# Side-chain recognition between a nanobody and a thioredoxin

The target is thioredoxin from Rikenellaceae.

Target sequence: MNNFKQTISRTTPTLVDFYATWCGPCRTMHPILDRLAETLGSRVTILRYDIDDPQNAELVAEHSVRSVPTLVLYRAGRVAWRGSGVVSADHLADIIARIEKER

Starting nanobody, numbered sequentially along the chain: EVQLVESGGGLVQAGGSLRLFCAASGFTPFDWDSAWLRQAPGKRREWVALIYPPDNYSYADSVKDRFTISRDNAKNTVSLQMNSLKPEDTAIYFCARETDTGSFLWGQGTQVTVSS

Backbone model:
Amino acid sequence: MNNFKQTISRTTPTLVDFYATWCGPCRTMHPILDRLAETLGSRVTILRYDIDDPQNAELVAEHSVRSVPTLVLYRAGRVAWRGSGVVSADHLADIIARIEKER
Amino acid sequence: EVQLVESGGGLVQAGGSLRLFCAASGFTPFDWDSAWLRQAPGKRREWVALIYPPDNYSYADSVKDRFTISRDNAKNTVSLQMNSLKPEDTAIYFCARETDTGSFLWGQGTQVTVSS
Repeated sequence: MNNFKQTISRTTPTLVDFYATWCGPCRTMHPILDRLAETLGSRVTILRYDIDDPQNAELVAEHSVRSVPTLVLYRAGRVAWRGSGVVSADHLADIIARIEKER
Repeated sequence: EVQLVESGGGLVQAGGSLRLFCAASGFTPFDWDSAWLRQAPGKRREWVALIYPPDNYSYADSVKDRFTISRDNAKNTVSLQMNSLKPEDTAIYFCARETDTGSFLWGQGTQVTVSS
């Protein structure tokens, strides 16, 4: 969708979650991201992409995704943080708060 | 530096057998969830077989009773025995393994081609 590039270009942080349906840790991460979205509201946009969906193949390749879950935090069109594996909502909130202050 | 290397792929006639191996380096020798995945050209990557500690196994319906996943913790390897192979099993097969950070990593894959 054309929305990806527009969304990641915003000054509001965008957290991108690359996941797979067969991945247990990815299933653990999804409710954590739901809680993060509830807590932060409009301070963060969360996008989720299934790496096994052929429609996402180009996006997955552009991000060099070789593990799941892979989390990428964008701000103003630039990668501000990237991680792999399960990350707590509190840890993600701290990272987002730091990025918000880096004007 | 963690790596997974798949091997044992090749060309085989329908009805034949192959055994795939997955060697892991940079992983600690703990019991980790492991999987085999496959992807045919132009198709969605699909899960084939899964092993969870201590001895839980799960298989996709399409391979049940024909494929067997196994683990050798002493050698830090996972293998996939594939019997009664069919042309629809033709795919690149990937080994995937859970990391200590709660992610799954996969290798470059090994080609399996089953001719009729």

All structures and outcomes described here are computed predictions, and none has been tested in the laboratory.

## Round 1

In the nanobody's CDR3 loop, substituting Glu98 to Trp, Gly102 to Phe and Ser103 to Trp is predicted to weaken binding. The original residues only graze the target, all three at Pro25 and the latter two also around Pro69 and Gly85. The variant cannot be placed reliably on the target. Three aromatic rings may be more than this stretch can accommodate.

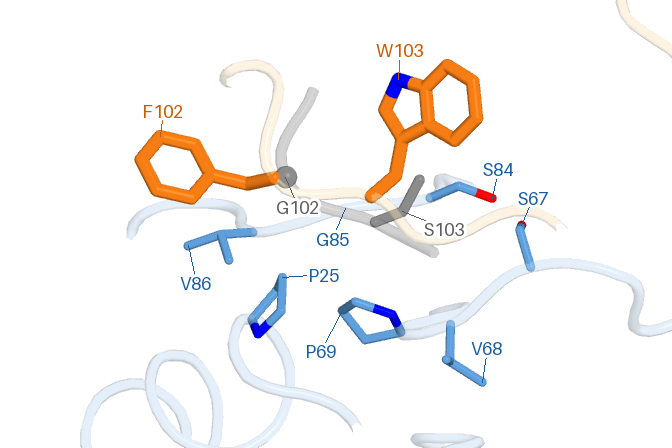
Ser103 to Trp and Gly102 to Phe, with old side chains gray, new ones orange, and target residues including Pro25, Pro69 and Gly85 blue. Each close-up shows one of several predicted models, with close polar atoms joined by dashes; some don't hold up in repeat predictions, and the text doesn't count them.

## Round 2

Glu98 to Tyr with Ser103 to Ala leaves predicted binding about the same. The tyrosine rests against target Pro25, which the glutamate only brushed, while the alanine keeps most of serine's light contacts. The added packing brings no net benefit, and the starting sequence remains the working design.

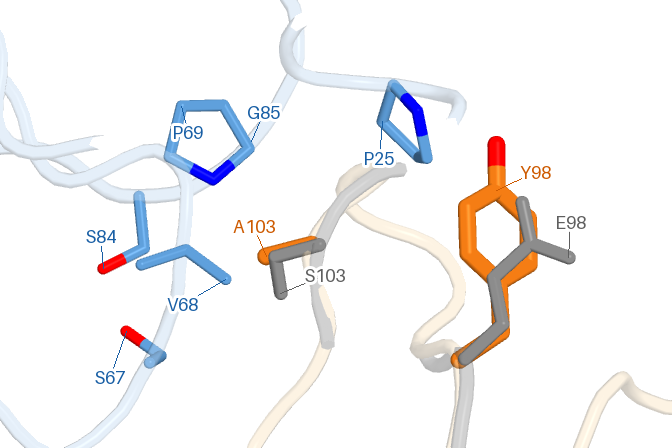
Ser103 to Ala and Glu98 to Tyr, with target Pro25, Pro69 and Ser84.

## Round 3

Combining Glu98 to Asn, Gly102 to Pro and Ser103 to Thr is expected to hurt. The old residues lie loosely by target Pro25, and no dependable binding mode emerges for the variant. Proline restricts the backbone and lacks an amide hydrogen, while threonine branches close to the main chain, so the loop may fit less easily.

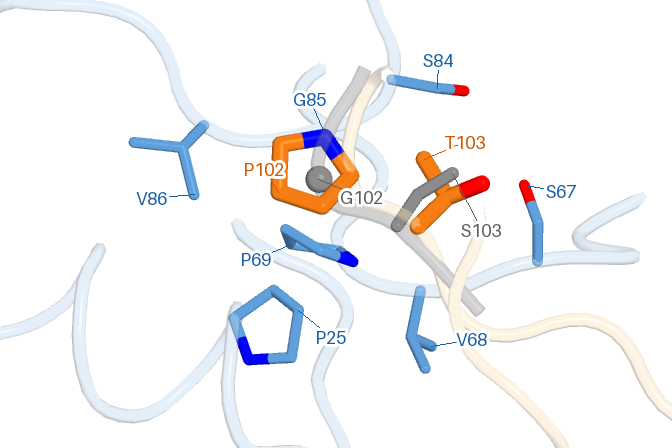
Ser103 to Thr and Gly102 to Pro, with target Pro25, Gly85 and Val86.

## Round 4

Pro54 to Asp in CDR2, together with Gly102 to Leu, is predicted to strengthen binding. Where glycine skimmed the surface, leucine packs against target Pro25 and Val86, and its backbone hydrogen-bonds to that of Val86. An aliphatic side chain suits these nonpolar neighbors. Binder position 54 has no lasting contact before or after, so leucine is the likelier contributor, though it is not tested alone. Both substitutions enter the working design.

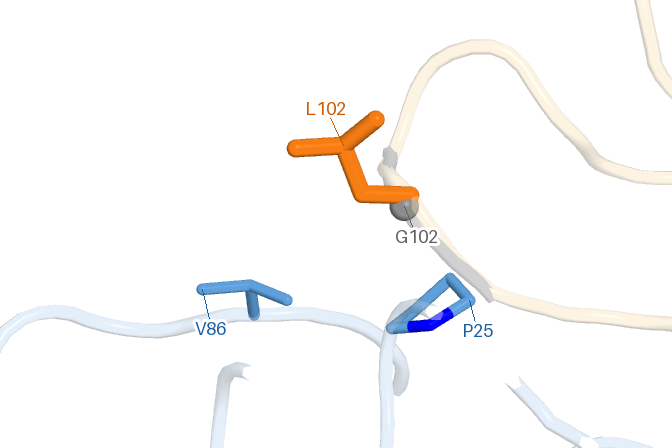
Gly102 to Leu, with target Pro25 and Val86.

## Round 5

The predicted effect of Ser103 to Thr, Phe104 to Tyr and Leu105 to Arg, all in CDR3, is negative. In the working design, Phe104 lies against target Trp22, Cys23 and Pro25 and shares a backbone hydrogen bond with Val68, while binder Leu105 leans on target Arg66 and Ser67. The variant's placement is uncertain. Adding a hydroxyl and a charge at two packing positions may make them costlier to bury.

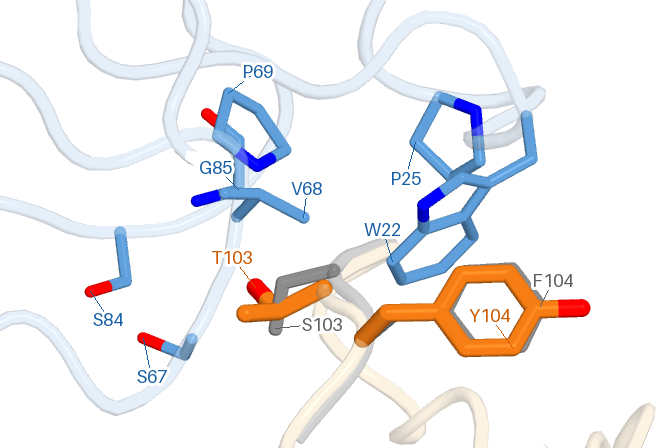
Phe104 to Tyr and Ser103 to Thr, with target Trp22, Pro25 and Val68.

## Round 6

Asn56 to Ser in CDR2, with Thr101 to Gly and Phe104 to Trp in CDR3, is expected to make little difference. Tryptophan reproduces the contacts of phenylalanine, and position 56 stays out of the interface. Glycine gives up threonine's backbone hydrogen bond with target Val86. Packing is also lost between binder Trp47 and target Trp22, and between binder Leu102 and target Pro25. The contacts do not show what offsets these losses, and the substitutions are not kept.

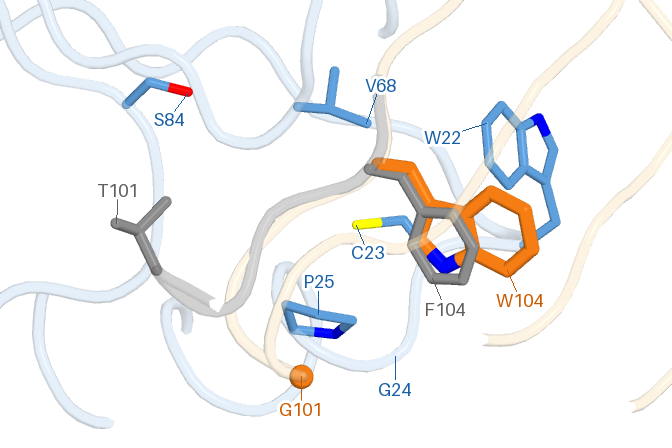
Phe104 to Trp and Thr101 to Gly, with target Trp22, Pro25 and Ser84.

## Round 7

Ser34 to Met in CDR1 and Ser58 to Glu in CDR2 are predicted to diminish binding sharply. Neither serine touches the target consistently, and the variant has no trustworthy placement, so contacts cannot explain the loss. An indirect effect on the nanobody's own structure is possible.

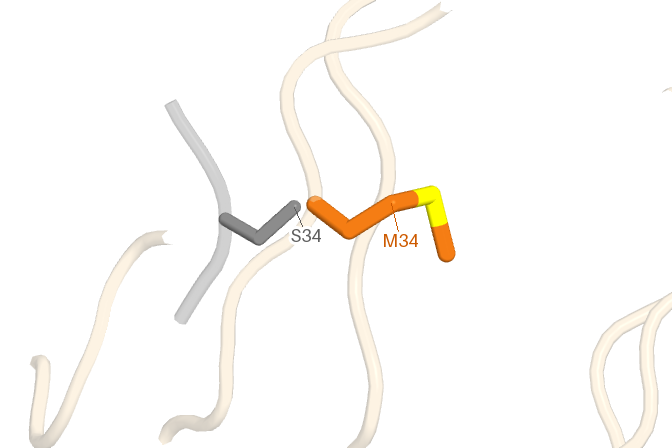
Ser34 to Met, with no target residue near enough to be drawn.

## Round 8

Predicted binding is essentially unchanged by Phe104 to Trp and Leu105 to Met. Tryptophan again takes phenylalanine's place on target Trp22, Cys23 and Pro25, preserving the backbone bond to Val68. Methionine keeps leucine's packing on target Ser67 but loses that on Arg66. The site appears to tolerate the larger ring, but the working design stays as it is.

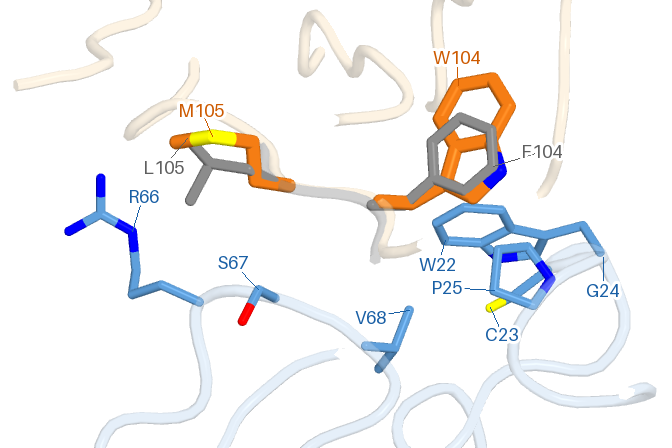
Phe104 to Trp and Leu105 to Met, with target Trp22, Arg66 and Ser67.

## Round 9

Together, Thr101 to Asn, Ser103 to Asp and Leu105 to Ser are predicted to weaken binding. No reliable complex is available to show the new contacts. Aspartate would bring a charge beside the uncharged target residues Val68, Pro69 and Gly85, and serine would offer target Arg66 and Ser67 less surface than leucine does. Either could contribute, as could disturbing the backbone bond from binder Thr101 to target Val86.

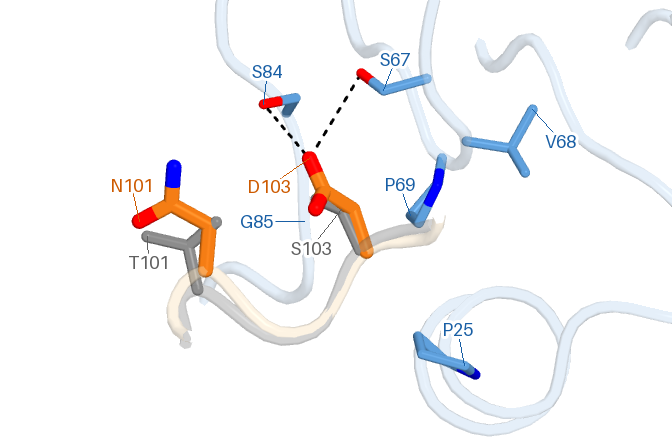
Ser103 to Asp and Thr101 to Asn, with target Pro69, Ser84 and Gly85.

## Round 10

Glu98 to Asp, Ser103 to Arg and Leu105 to Phe are expected to hurt. Arginine packs against target Ser84, which serine only brushed, but the shorter aspartate loses glutamate's faint contact with target Pro25. Phenylalanine retains target Ser67 without Arg66, and binder Leu102 no longer sits firmly on target Pro25. These losses plausibly outweigh the gain.

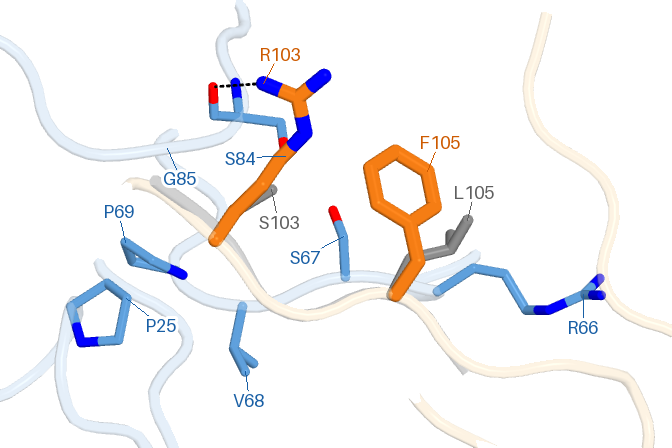
Ser103 to Arg and Leu105 to Phe, with target Arg66, Ser67 and Ser84.

## Round 11

For Leu102 to Ala, Ser103 to Gly and Leu105 to Phe, the predicted effect is negative. The variant's position on the target is unresolved. Alanine removes most of the side chain that covered target Pro25 and Val86, and glycine may loosen the loop, though neither effect can be separated from that of the phenylalanine.

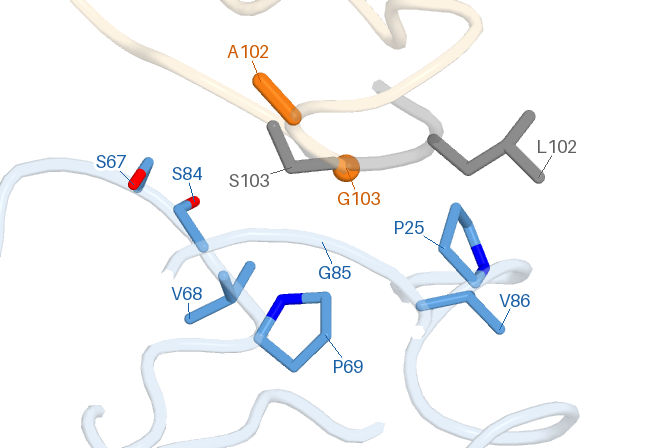
Leu102 to Ala and Ser103 to Gly, overlaid on the earlier design's pose, with target Pro25, Pro69 and Val86.

## Round 12

Leu102 to Ile, Ser103 to Ala and Phe104 to Trp are predicted to boost binding greatly. Isoleucine still covers target Pro25 and Val86, although leucine's backbone bond to Val86 is gone. Alanine sits lightly by target Val68, Pro69, Ser84 and Gly85. Tryptophan keeps target Trp22, Pro25 and the Val68 backbone bond, while giving up packing on Cys23.

The nanobody's framework also adjusts. Its Arg45 shifts its packing from target Asp52 to Trp22 and gains a backbone hydrogen bond to Asp52, and binder Trp47 now hydrogen-bonds to the backbone of target Trp22. Ala103 and Trp104 each appeared earlier in neutral variants, so the benefit may depend on a combination that seats the whole binding face better. All three substitutions are carried forward.

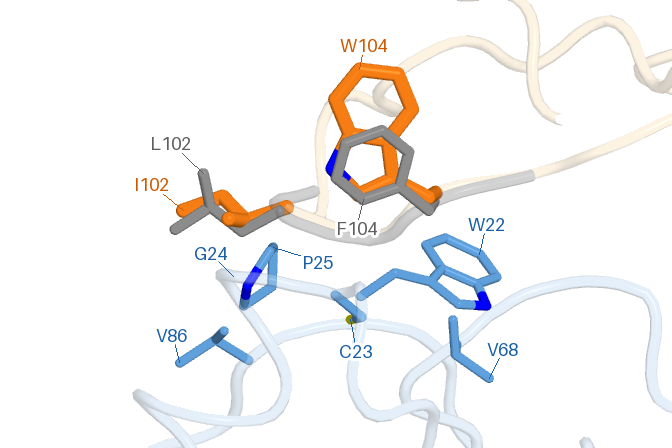
Phe104 to Trp and Leu102 to Ile, with target Trp22, Pro25 and Val86.

## Round 13

Ala103 to Tyr with Trp104 to Tyr is predicted to weaken binding severely. The nanobody shifts, and Tyr103 takes over the site on target Trp22 and Pro25, along with the Val68 backbone bond. Binder Tyr104 is left grazing target Arg66 and Ser67, as though the loop had slipped by one residue. Despite new CDR3 packing, binder Trp47 loses its hold on target Trp22, and binder Arg44 its packing on target Asp52.

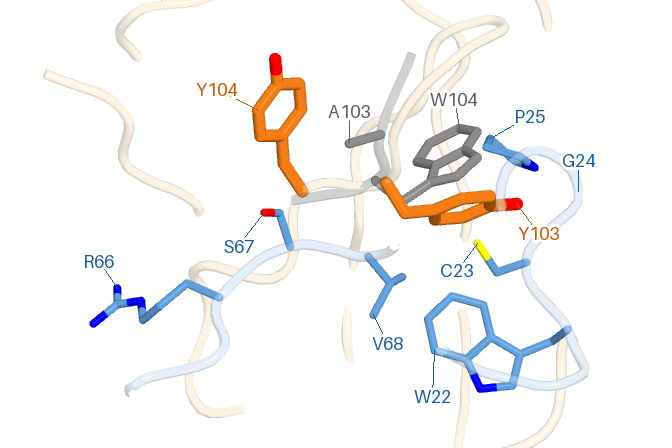
Ala103 to Tyr and Trp104 to Tyr, with target Trp22, Pro25, Arg66 and Val68.

## Round 14

Ala103 to Leu and Leu105 to Tyr are expected to hurt considerably. Locally the contacts grow: leucine presses on target Ser84 and Gly85, and tyrosine adds a hydrogen bond to target Arg66. However, the framework contacts gained with target Trp22 and Asp52 in round 12 disappear. A bulkier loop seems to gain its contacts at the framework's expense.

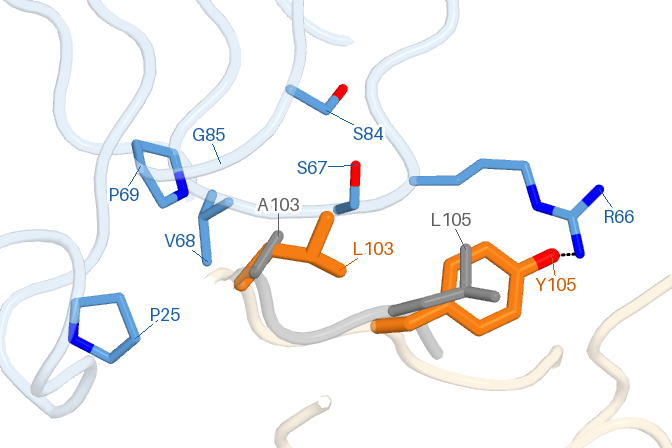
Ala103 to Leu and Leu105 to Tyr, with target Arg66, Ser84 and Gly85.

## Round 15

The predicted effect of Thr101 to Gly and Ala103 to Ser is strongly negative. Threonine hydrogen-bonds to the target backbone at Ser84 through its side chain and at Val86 through its main chain, and glycine does neither. Serine touches the target about as lightly as alanine. Binder Ile102 picks up a backbone bond with target Val86, but the framework gains of round 12 are again lost.

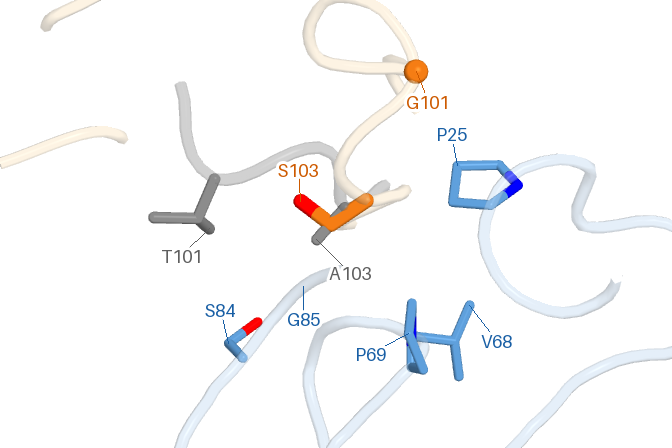
Ala103 to Ser and Thr101 to Gly, with target Pro69, Ser84 and Gly85.

## Round 16

Ser58 to Asn with Thr101 to Gly is predicted to diminish binding. Neither residue at 58 engages the target steadily. Glycine forfeits the bonds to target Ser84 and Val86, and the same framework contacts vanish even with binder Ala103 retained. This suggests that threonine helps set the nanobody's orientation in this working design.

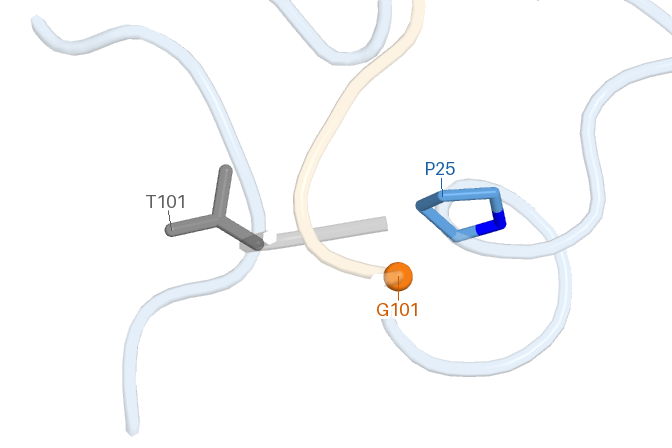
Thr101 to Gly beside target Pro25, with the old binder overlaid on the new pose.

## Round 17

Ser58 to Glu and Ile102 to Leu are expected to help. Leucine packs against target Pro25 and Val86 just as isoleucine did, and position 58 still has no stable contact, so the contacts leave the gain unexplained. Glutamate is evidently tolerated here, which hints that binder Met34 was the difficulty in round 7. Both substitutions join the working design.

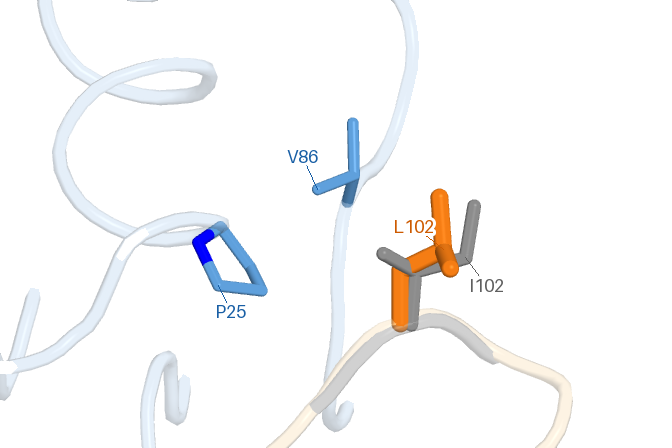
Ile102 to Leu, with target Pro25 and Val86.

## Round 18

Phe30 to Ser in CDR1, paired with Thr101 to Gly, is predicted to weaken binding markedly. Threonine's bonds to target Ser84 and Val86 are lost, as are binder Arg45's packing on target Trp22 and backbone bond to Asp52. Binder Leu102 gains a backbone bond with target Val86 but stops packing on Pro25. Position 30 lies outside the interface, though removing its ring could matter indirectly.

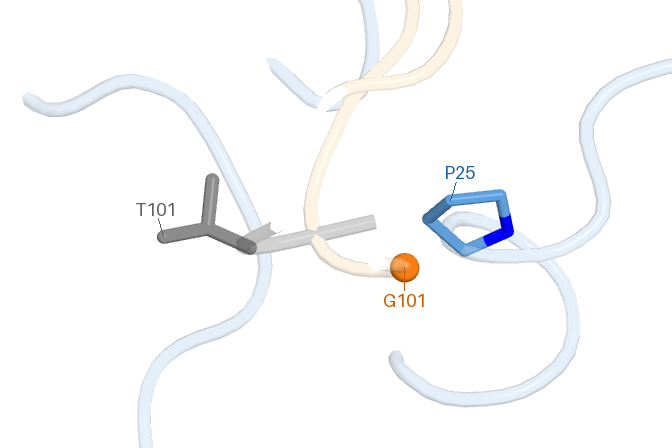
Thr101 to Gly and target Pro25, with the old binder superimposed on the new pose.

## Round 19

Pro29 to Val in CDR1 and Ala103 to Ser have a strongly negative predicted effect. Serine forms a hydrogen bond to target Ser84, which alanine only brushed, and position 29 has no persistent contact in either form. The contacts do not account for the loss. Taking a hydroxyl out of water may cost more than its new bond returns, or replacing proline may alter CDR1.

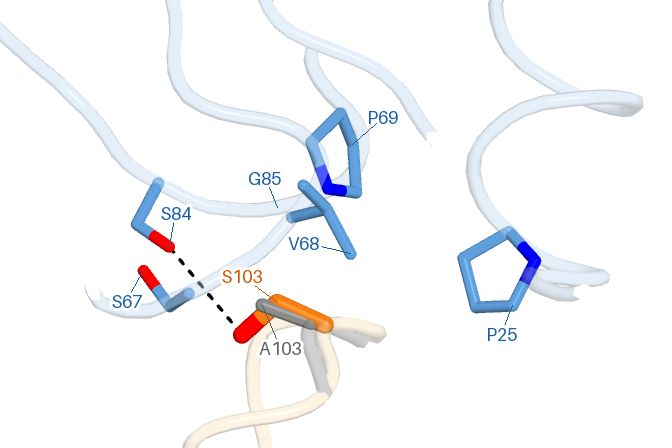
Ala103 to Ser, with target Val68, Pro69, Ser84 and Gly85.

## What this target wants from a binder

The best design overall is the working design from round 17, predicted to bind far more strongly than the start and with a confidently modelled interface. It carries Pro54 to Asp, Ser58 to Glu, Gly102 to Leu, Ser103 to Ala and Phe104 to Trp.

Final sequence: EVQLVESGGGLVQAGGSLRLFCAASGFTPFDWDSAWLRQAPGKRREWVALIYPDDNYEYADSVKDRFTISRDNAKNTVSLQMNSLKPEDTAIYFCARETDTLAWLWGQGTQVTVSS

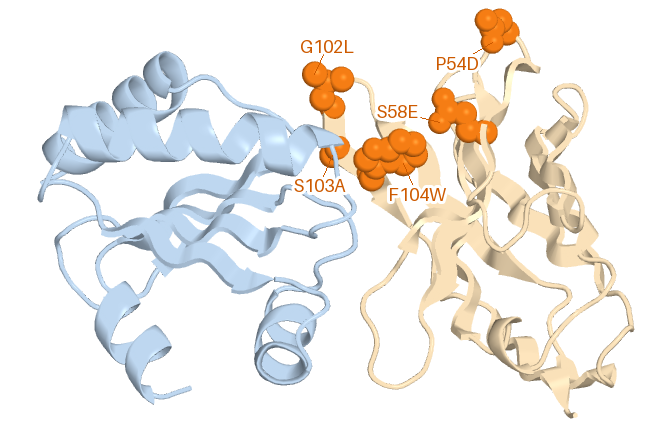
The whole final complex, with the target pale blue, the binder pale orange and side chains that differ from the start as orange spheres.

The predictions favor a binder that surrounds target Trp22, here with Trp104 and the framework residues Leu37, Arg45, Trp47 and Trp106. Binder Trp106 also covers target Ile51 and Val65 through Val68, while binder Arg44 and Arg45 form salt bridges with target Asp50 and Asp52, respectively. These framework positions are never varied, so their importance is inferred from contacts.

Binder residues 101, 104 and 106 pair their backbones with target Val86, Val68 and Arg66. Along CDR3, the favored pattern is a hydrogen-bonding threonine at 101, leucine or isoleucine at 102 against target Pro25 and Val86, a small nonpolar alanine at 103, and a large aromatic at 104, best as tryptophan alongside that alanine. Leucine suits 105, where methionine appears tolerated.

The predictions disfavor variants with bulk or charge at 103, tyrosine at 104, or polar or aromatic residues at 105, and those with glycine at 101 once Ala103 and Trp104 are present. Each preference is drawn from substitutions made in groups. Overall, they favor a loop that lets the framework stay seated on target Trp22 and Asp52 over one that merely adds contacts of its own.